Student: How does a small protein grip a site that mixes greasy side chains, charged groups and exposed strand backbone? It has to cover the grease without leaving polar groups stranded. The target is a phage protein from Bacillota, possibly a single domain of it, and the design is an 82-residue minibinder.

Target: MIKINSIELPALTDYIVSIMDISKAERNANGTVIIERIATKRKIELAFGLLTREQLSQVLNLVAPVFFTVEYVDPQDNAIKTGTFYCGDRSAGGLRYKNGRMSWKGIKFNLIER

Starting binder: GEEKWRELLRIVLEFMVALERLVERLMRPSDEFIGFFWSMSRERGTARIYDPSESSNPEANRAVRRLVEEYRRRIEEVERRQ

Tutor: The starting design lays its first helix across the target's helices and pairs its strands with a target strand. Every structure here is predicted, and every verdict on binding is computed from those structures, not measured.

Student: Round 1 combines L19Y and I34L. The binder's L19, in the first helix, rests on target L95, while I34, in the first strand, grazes target L95, R96 and K105.

Tutor: The result is a far poorer predicted binder. Y19 still meets L95, and L34 grazes the same neighbours. The contacts don't explain the drop, and neither swap can be blamed alone.

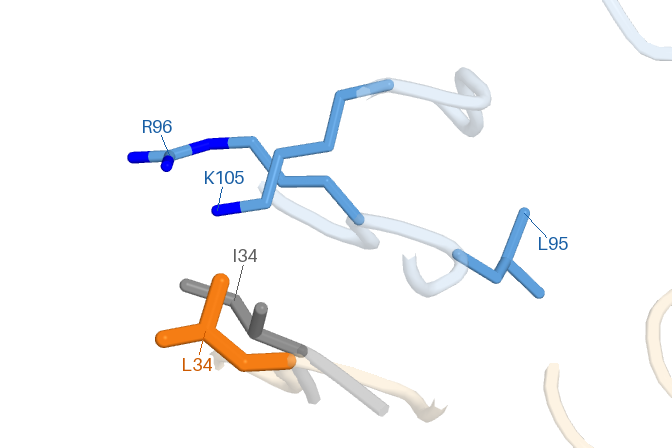
I34L beside target L95, R96 and K105, with the old side chain gray, the new one orange and target residues blue, as in all the close-ups. Throughout, dashed lines are the polar contacts of just the one model drawn; a bond that most other predictions lack is treated as absent in the text.

Student: Round 2 changes only that leucine against target L95, with L19F.

Tutor: This too is a far poorer predicted binder. F19 keeps the L95 contact, and binder F37 gains one with target G93. The ring may fit awkwardly in this version of the interface, though no lost contact shows it.

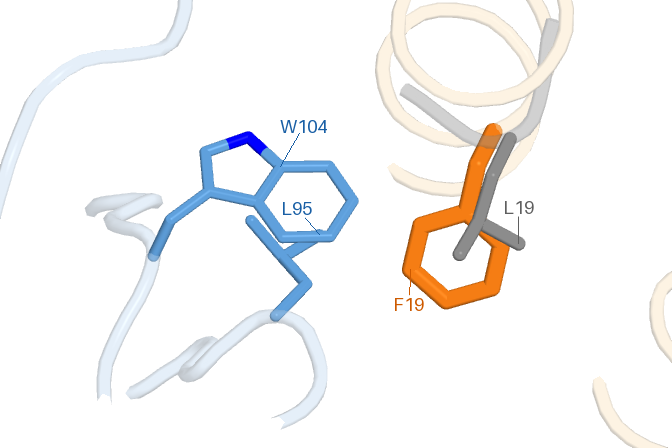
L19F with target L95 and W104.

Student: Round 3 pairs E20V with R28L. In the binder's helix, E20 lies against target R53 and M102, forms a salt bridge with R53 and hydrogen-bonds to W104. R28, in a loop, has a backbone hydrogen bond with target Y97.

Tutor: Together they make a far poorer predicted binder, with no reliable placement on the target. Valine cannot supply glutamate's polar bonds, a plausible cause, but R28L may contribute.

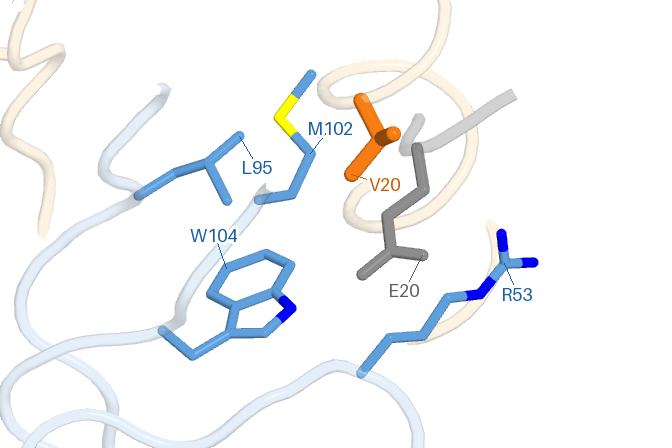
E20V with target R53, L95, M102 and W104.

Student: What about L13I in round 4? The binder's L13 sits in the helix, against target L60.

Tutor: Predicted binding is about the same. I13 only brushes target S57, L60 and N61, while binder I34 picks up target K105. The position seems to tolerate a differently branched side chain. The starting design stays.

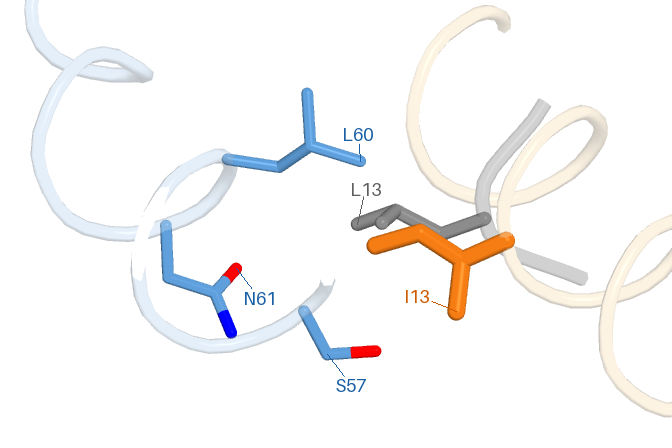
L13I with target S57, L60 and N61.

Student: Round 5 brings R6L and E20I. Binder R6, early in the helix, has no consistent partner on the target; E20 bonds to target R53 and W104.

Tutor: We get a far poorer predicted binder, and the complex cannot be modelled with confidence. Isoleucine also lacks the carboxylate, which may be why, although R6L is not tested separately.

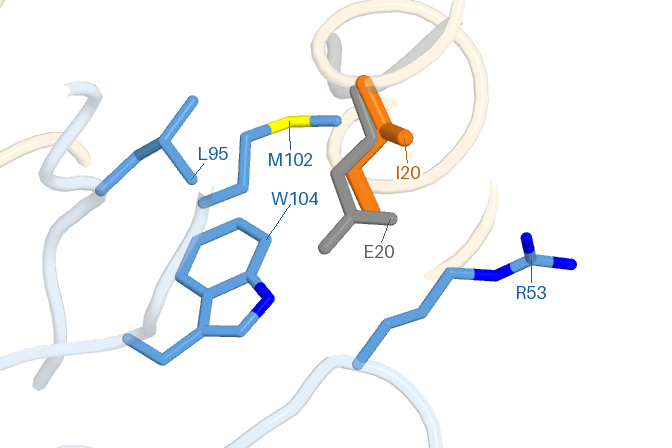
E20I with target R53, L95, M102 and W104.

Student: Round 6 is L9A, at a helix leucine that leans on target A64.

Tutor: That is a poorer predicted binder. A9 loses A64 and just skims target R90. A methyl group is probably too short to fill the space that leucine occupies.

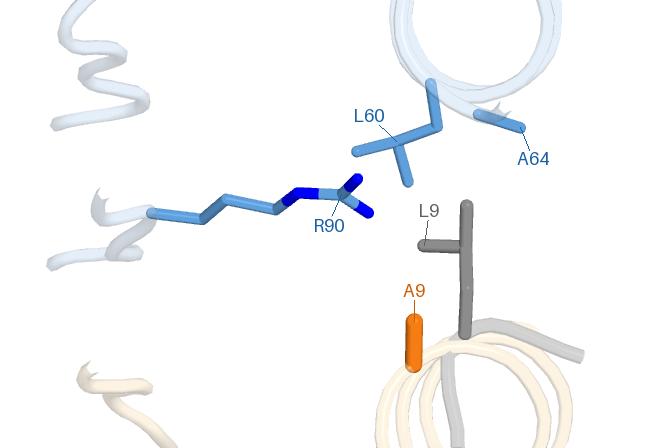
L9A with target L60, A64 and R90.

Student: Round 7 tries F37G. F37 lies in the loop between the binder's first two strands, against target G94.

Tutor: It is a better predicted binder and becomes the best design so far. G37 makes a backbone-to-backbone hydrogen bond with target G93. Elsewhere, binder L19 reaches target W104, E20 reaches L95, and I34 reaches K105. Glycine's small size and flexibility probably let the loop settle close to the target strand.

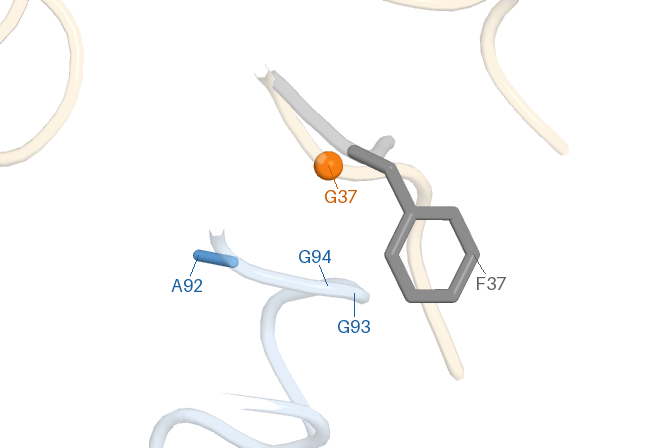
F37G with target A92, G93 and G94.

Student: Round 8 adds E20Y to that design. E20 now touches target R53, L95 and M102, and keeps its salt bridge and its bond to W104.

Tutor: Tyrosine gives a far poorer predicted binder. It touches all those residues but makes neither polar bond. Binder M16 gains target L60, yet M16 and V17 lose R53, and L13 loses S57. With the swap isolated, the likely lesson is that bulk cannot stand in for a well-placed carboxylate.

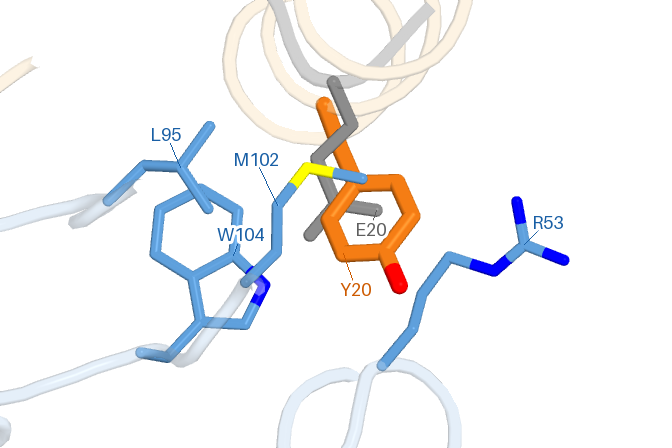
E20Y with target R53, L95, M102 and W104.

Student: Round 9 is M40S, in the binder's second strand. In the best design so far, M40 pairs its backbone with target R90 and also lies against that residue.

Tutor: The design is a far poorer predicted binder. S40 keeps the backbone bond but loses the packing. Binder L9 picks up R90, while L13, M16 and L19 lose target S57, R53 and W104, respectively. Methionine's long side chain may help seat both strand and helix.

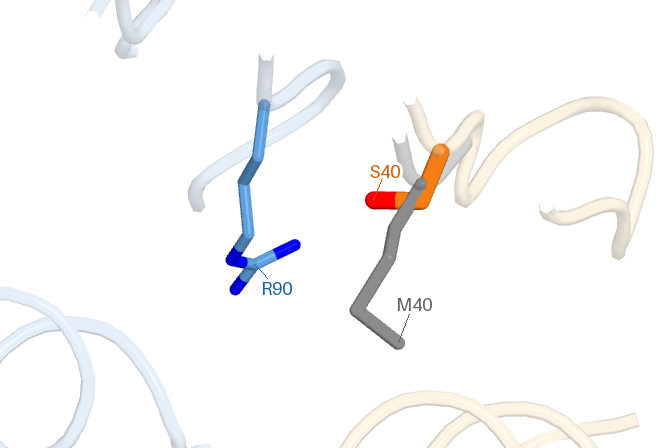
M40S with target R90.

Student: Round 10 joins E20R and E32F. E20 is the partner of target R53 and W104, and the binder's loop residue E32 rests on target K98.

Tutor: Out comes a far poorer predicted binder, without a trustworthy pose. Arginine would put a positive charge beside R53, and phenylalanine removes a negative one near K98. Either could hurt.

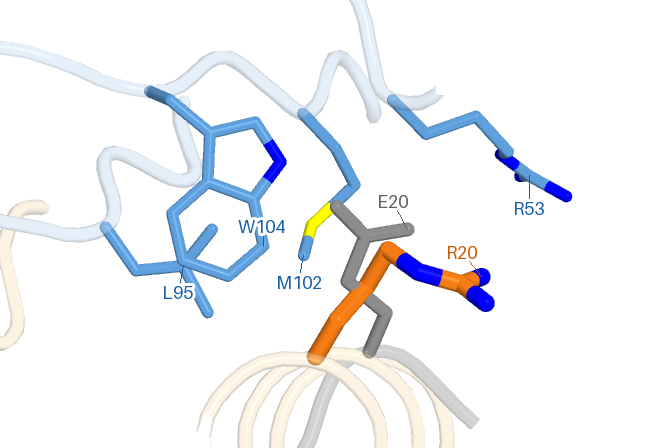
E20R with target R53, L95, M102 and W104.

Student: In round 11, G37K replaces the loop glycine whose backbone bonds to target G93.

Tutor: Lysine makes it a poorer predicted binder. K37 loses that bond and only grazes target A92 and G93. Binder F36 gains a backbone bond to target G94, and R44 a salt bridge to D89, but I34 loses K105 and R42 loses its backbone bond to G88. Since glycine beats both phenylalanine and lysine, a large side chain here probably hinders close approach.

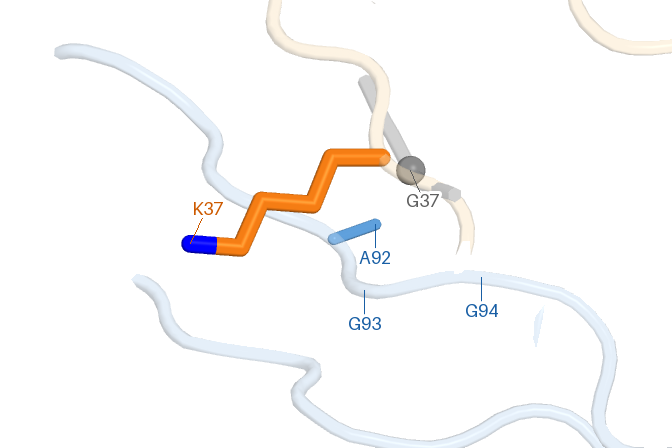
G37K with target A92, G93 and G94.

Student: Round 12 has E2R and E20A. Binder E2, at the start of the helix, lightly touches target A64 and V66; E20 has its usual bonds to target R53 and W104.

Tutor: This pair yields a far poorer predicted binder, and the pose moves. R2 skims target F67, while A20 touches R53, M102 and W104 without polar bonds. Binder E24 takes over the salt bridge to R53, which suggests that this arginine favors an acidic partner. The substitute does not rescue the design, though the two swaps' effects cannot be separated.

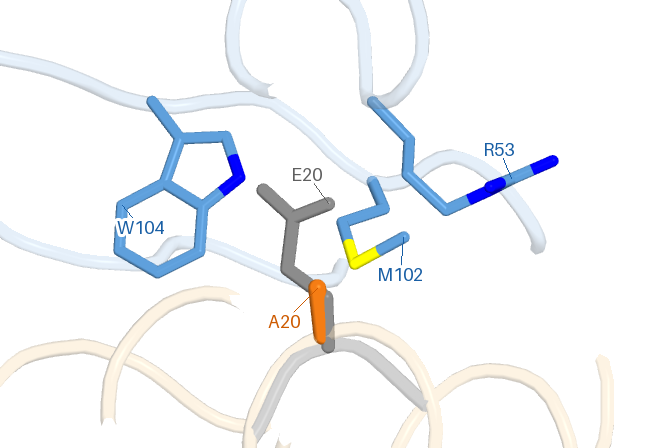
E20A with target R53, M102 and W104, with the old binder laid onto the new pose.

Student: Round 13 combines F36G and S39T. The binder's loop residue F36 brushes target G93, G94 and L95, and S39, in the second strand, brushes target R90 and S91.

Tutor: This is a better predicted binder, so both swaps carry forward. G36 lightly touches target G94 and W104, and T39 hydrogen-bonds to the backbone of R90. Binder I34 moves from target K105 to R96, G37 loses its bond to G93, and E43 comes near the like-charged target D89. A less bulky loop may help, or threonine's taste for strands, but neither swap earns the credit alone.

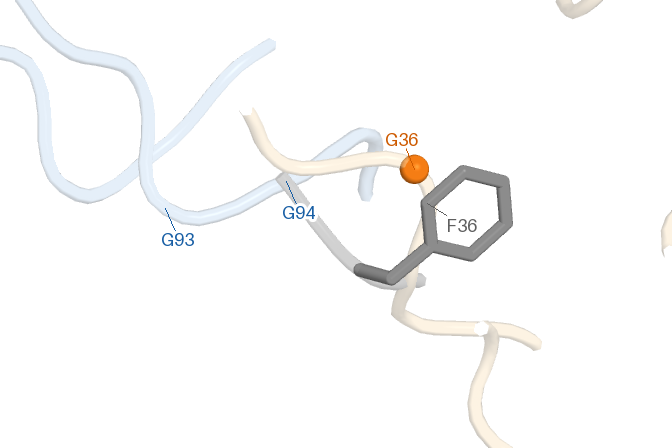
F36G with target G93 and G94.

Student: Round 14 tries E20I with D31F. E20 still bonds to target R53 and W104, and binder D31, in a loop, skirts target Y97, K98 and N99.

Tutor: It is a far poorer predicted binder. F31 settles on Y97, and I20 touches R53, L95 and M102, but the polar bonds are gone. Binder M16 and V17 lose R53, and L13 loses target S57. The resemblance to E20Y points toward position 20, without clearing D31F.

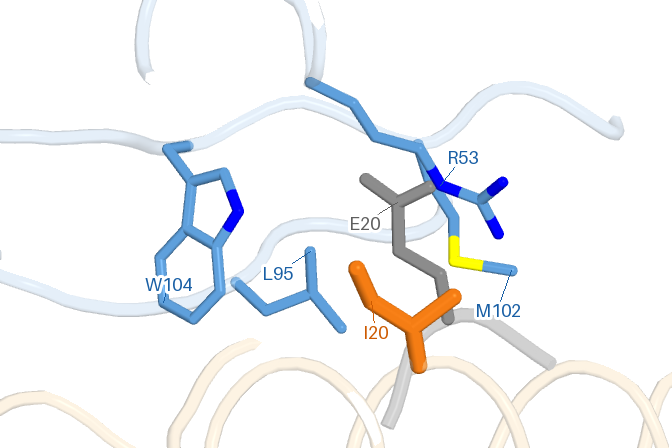
E20I with target R53, L95, M102 and W104.

Student: Round 15 returns to L19F, now in the design with glycines at 36 and 37. Here L19 touches target L95 and W104.

Tutor: This time it is neither a better nor a poorer predicted binder to any clear degree, and leucine stays. F19 keeps L95 but loses W104, while binder E24 gains target M102 and I34 regains K105. The penalty in round 2 evidently depends on context; perhaps the slimmer loop leaves room for a ring.

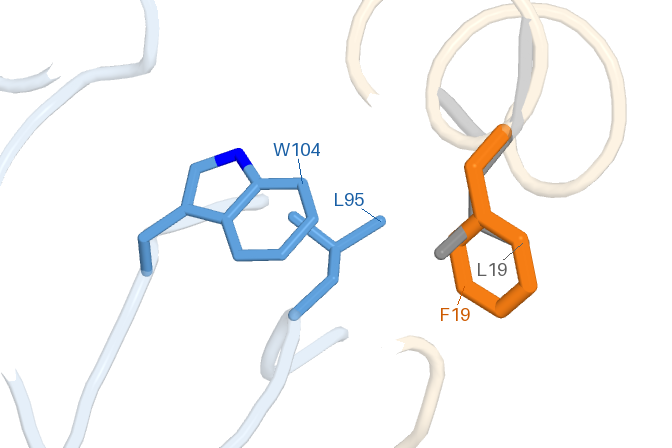
L19F with target L95 and W104.

Student: Round 16 is W38F, in the binder's second strand. W38 lies against target L60, R90, S91 and A92, and pairs its backbone with A92.

Tutor: Phenylalanine makes a better predicted binder, now the best design so far. F38 keeps L60, A92 and the backbone bond. Binder W5 gains a hydrogen bond to the backbone of target A64, T39 rests on S91, and R44 forms a salt bridge with D89. In exchange, T39 loses its bond to R90, M40 its packing there, and R42 its bond to G88. The smaller ring may let neighbouring residues settle more comfortably.

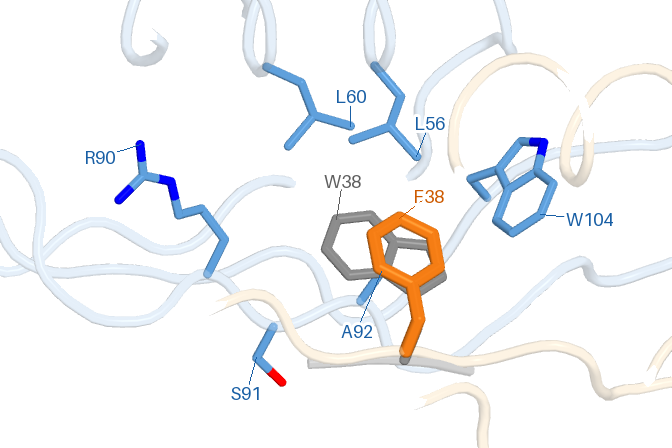
W38F with target L56, L60, R90, S91, A92 and W104.

Student: Round 17 puts E20Y into this design, where E20 touches target R53, L95 and M102 and bonds to R53 and W104.

Tutor: Once more it is a far poorer predicted binder. Y20 keeps the packing but loses both polar bonds. Despite some gains elsewhere, binder W5 loses target A64 and R90, and L13 loses S57. The reshaped strand and loop apparently cannot compensate for the missing carboxylate.

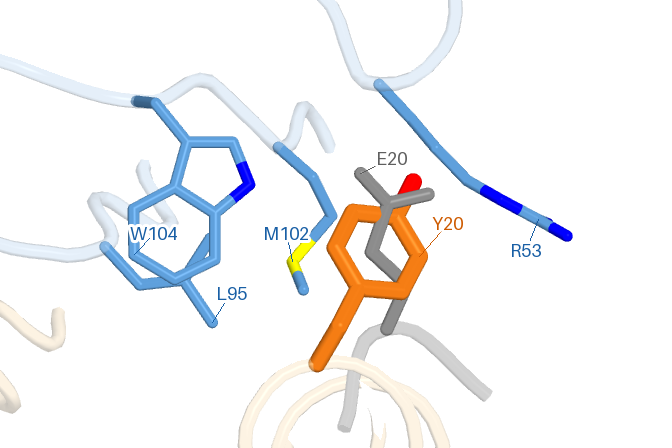
E20Y with target R53, L95, M102 and W104.

Student: Which design is best overall?

Tutor: The one from round 16, carrying F36G, F37G, W38F and S39T. It is a far better predicted binder than the start, and its interface is modelled with confidence.

Final binder: GEEKWRELLRIVLEFMVALERLVERLMRPSDEFIGGGFTMSRERGTARIYDPSESSNPEANRAVRRLVEEYRRRIEEVERRQ

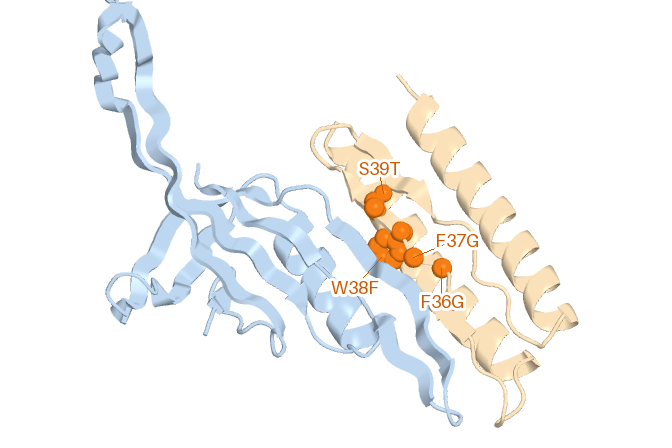
The whole final complex, with the target pale blue, the binder pale orange and the side chains that differ from the start as orange spheres.

Student: So what does this target want from a binder?

Tutor: The predictions favor glutamate at binder position 20, bonded to target R53 and W104. Around it they place nonpolar helix residues: M16 against target L56 and W104, L19 against L95 and W104, and V23 against L95, Y97 and M102. Position 9 prefers leucine to alanine, while 13 accepts leucine or isoleucine.

They also favor backbone pairing, with binder F33, G35, F38 and M40 bonded to target Y97, L95, A92 and R90. That stretch does best with glycine at 37, phenylalanine against target L60 at 38, and methionine at 40. G36 and T39 are supported only as a pair.

The predictions argue against a large side chain at 37, shrinking 9 or 40, and adding an aromatic ring at 19 without checking its surroundings. Above all, they argue against giving up the carboxylate at 20: every design that lacks it is a far poorer predicted binder.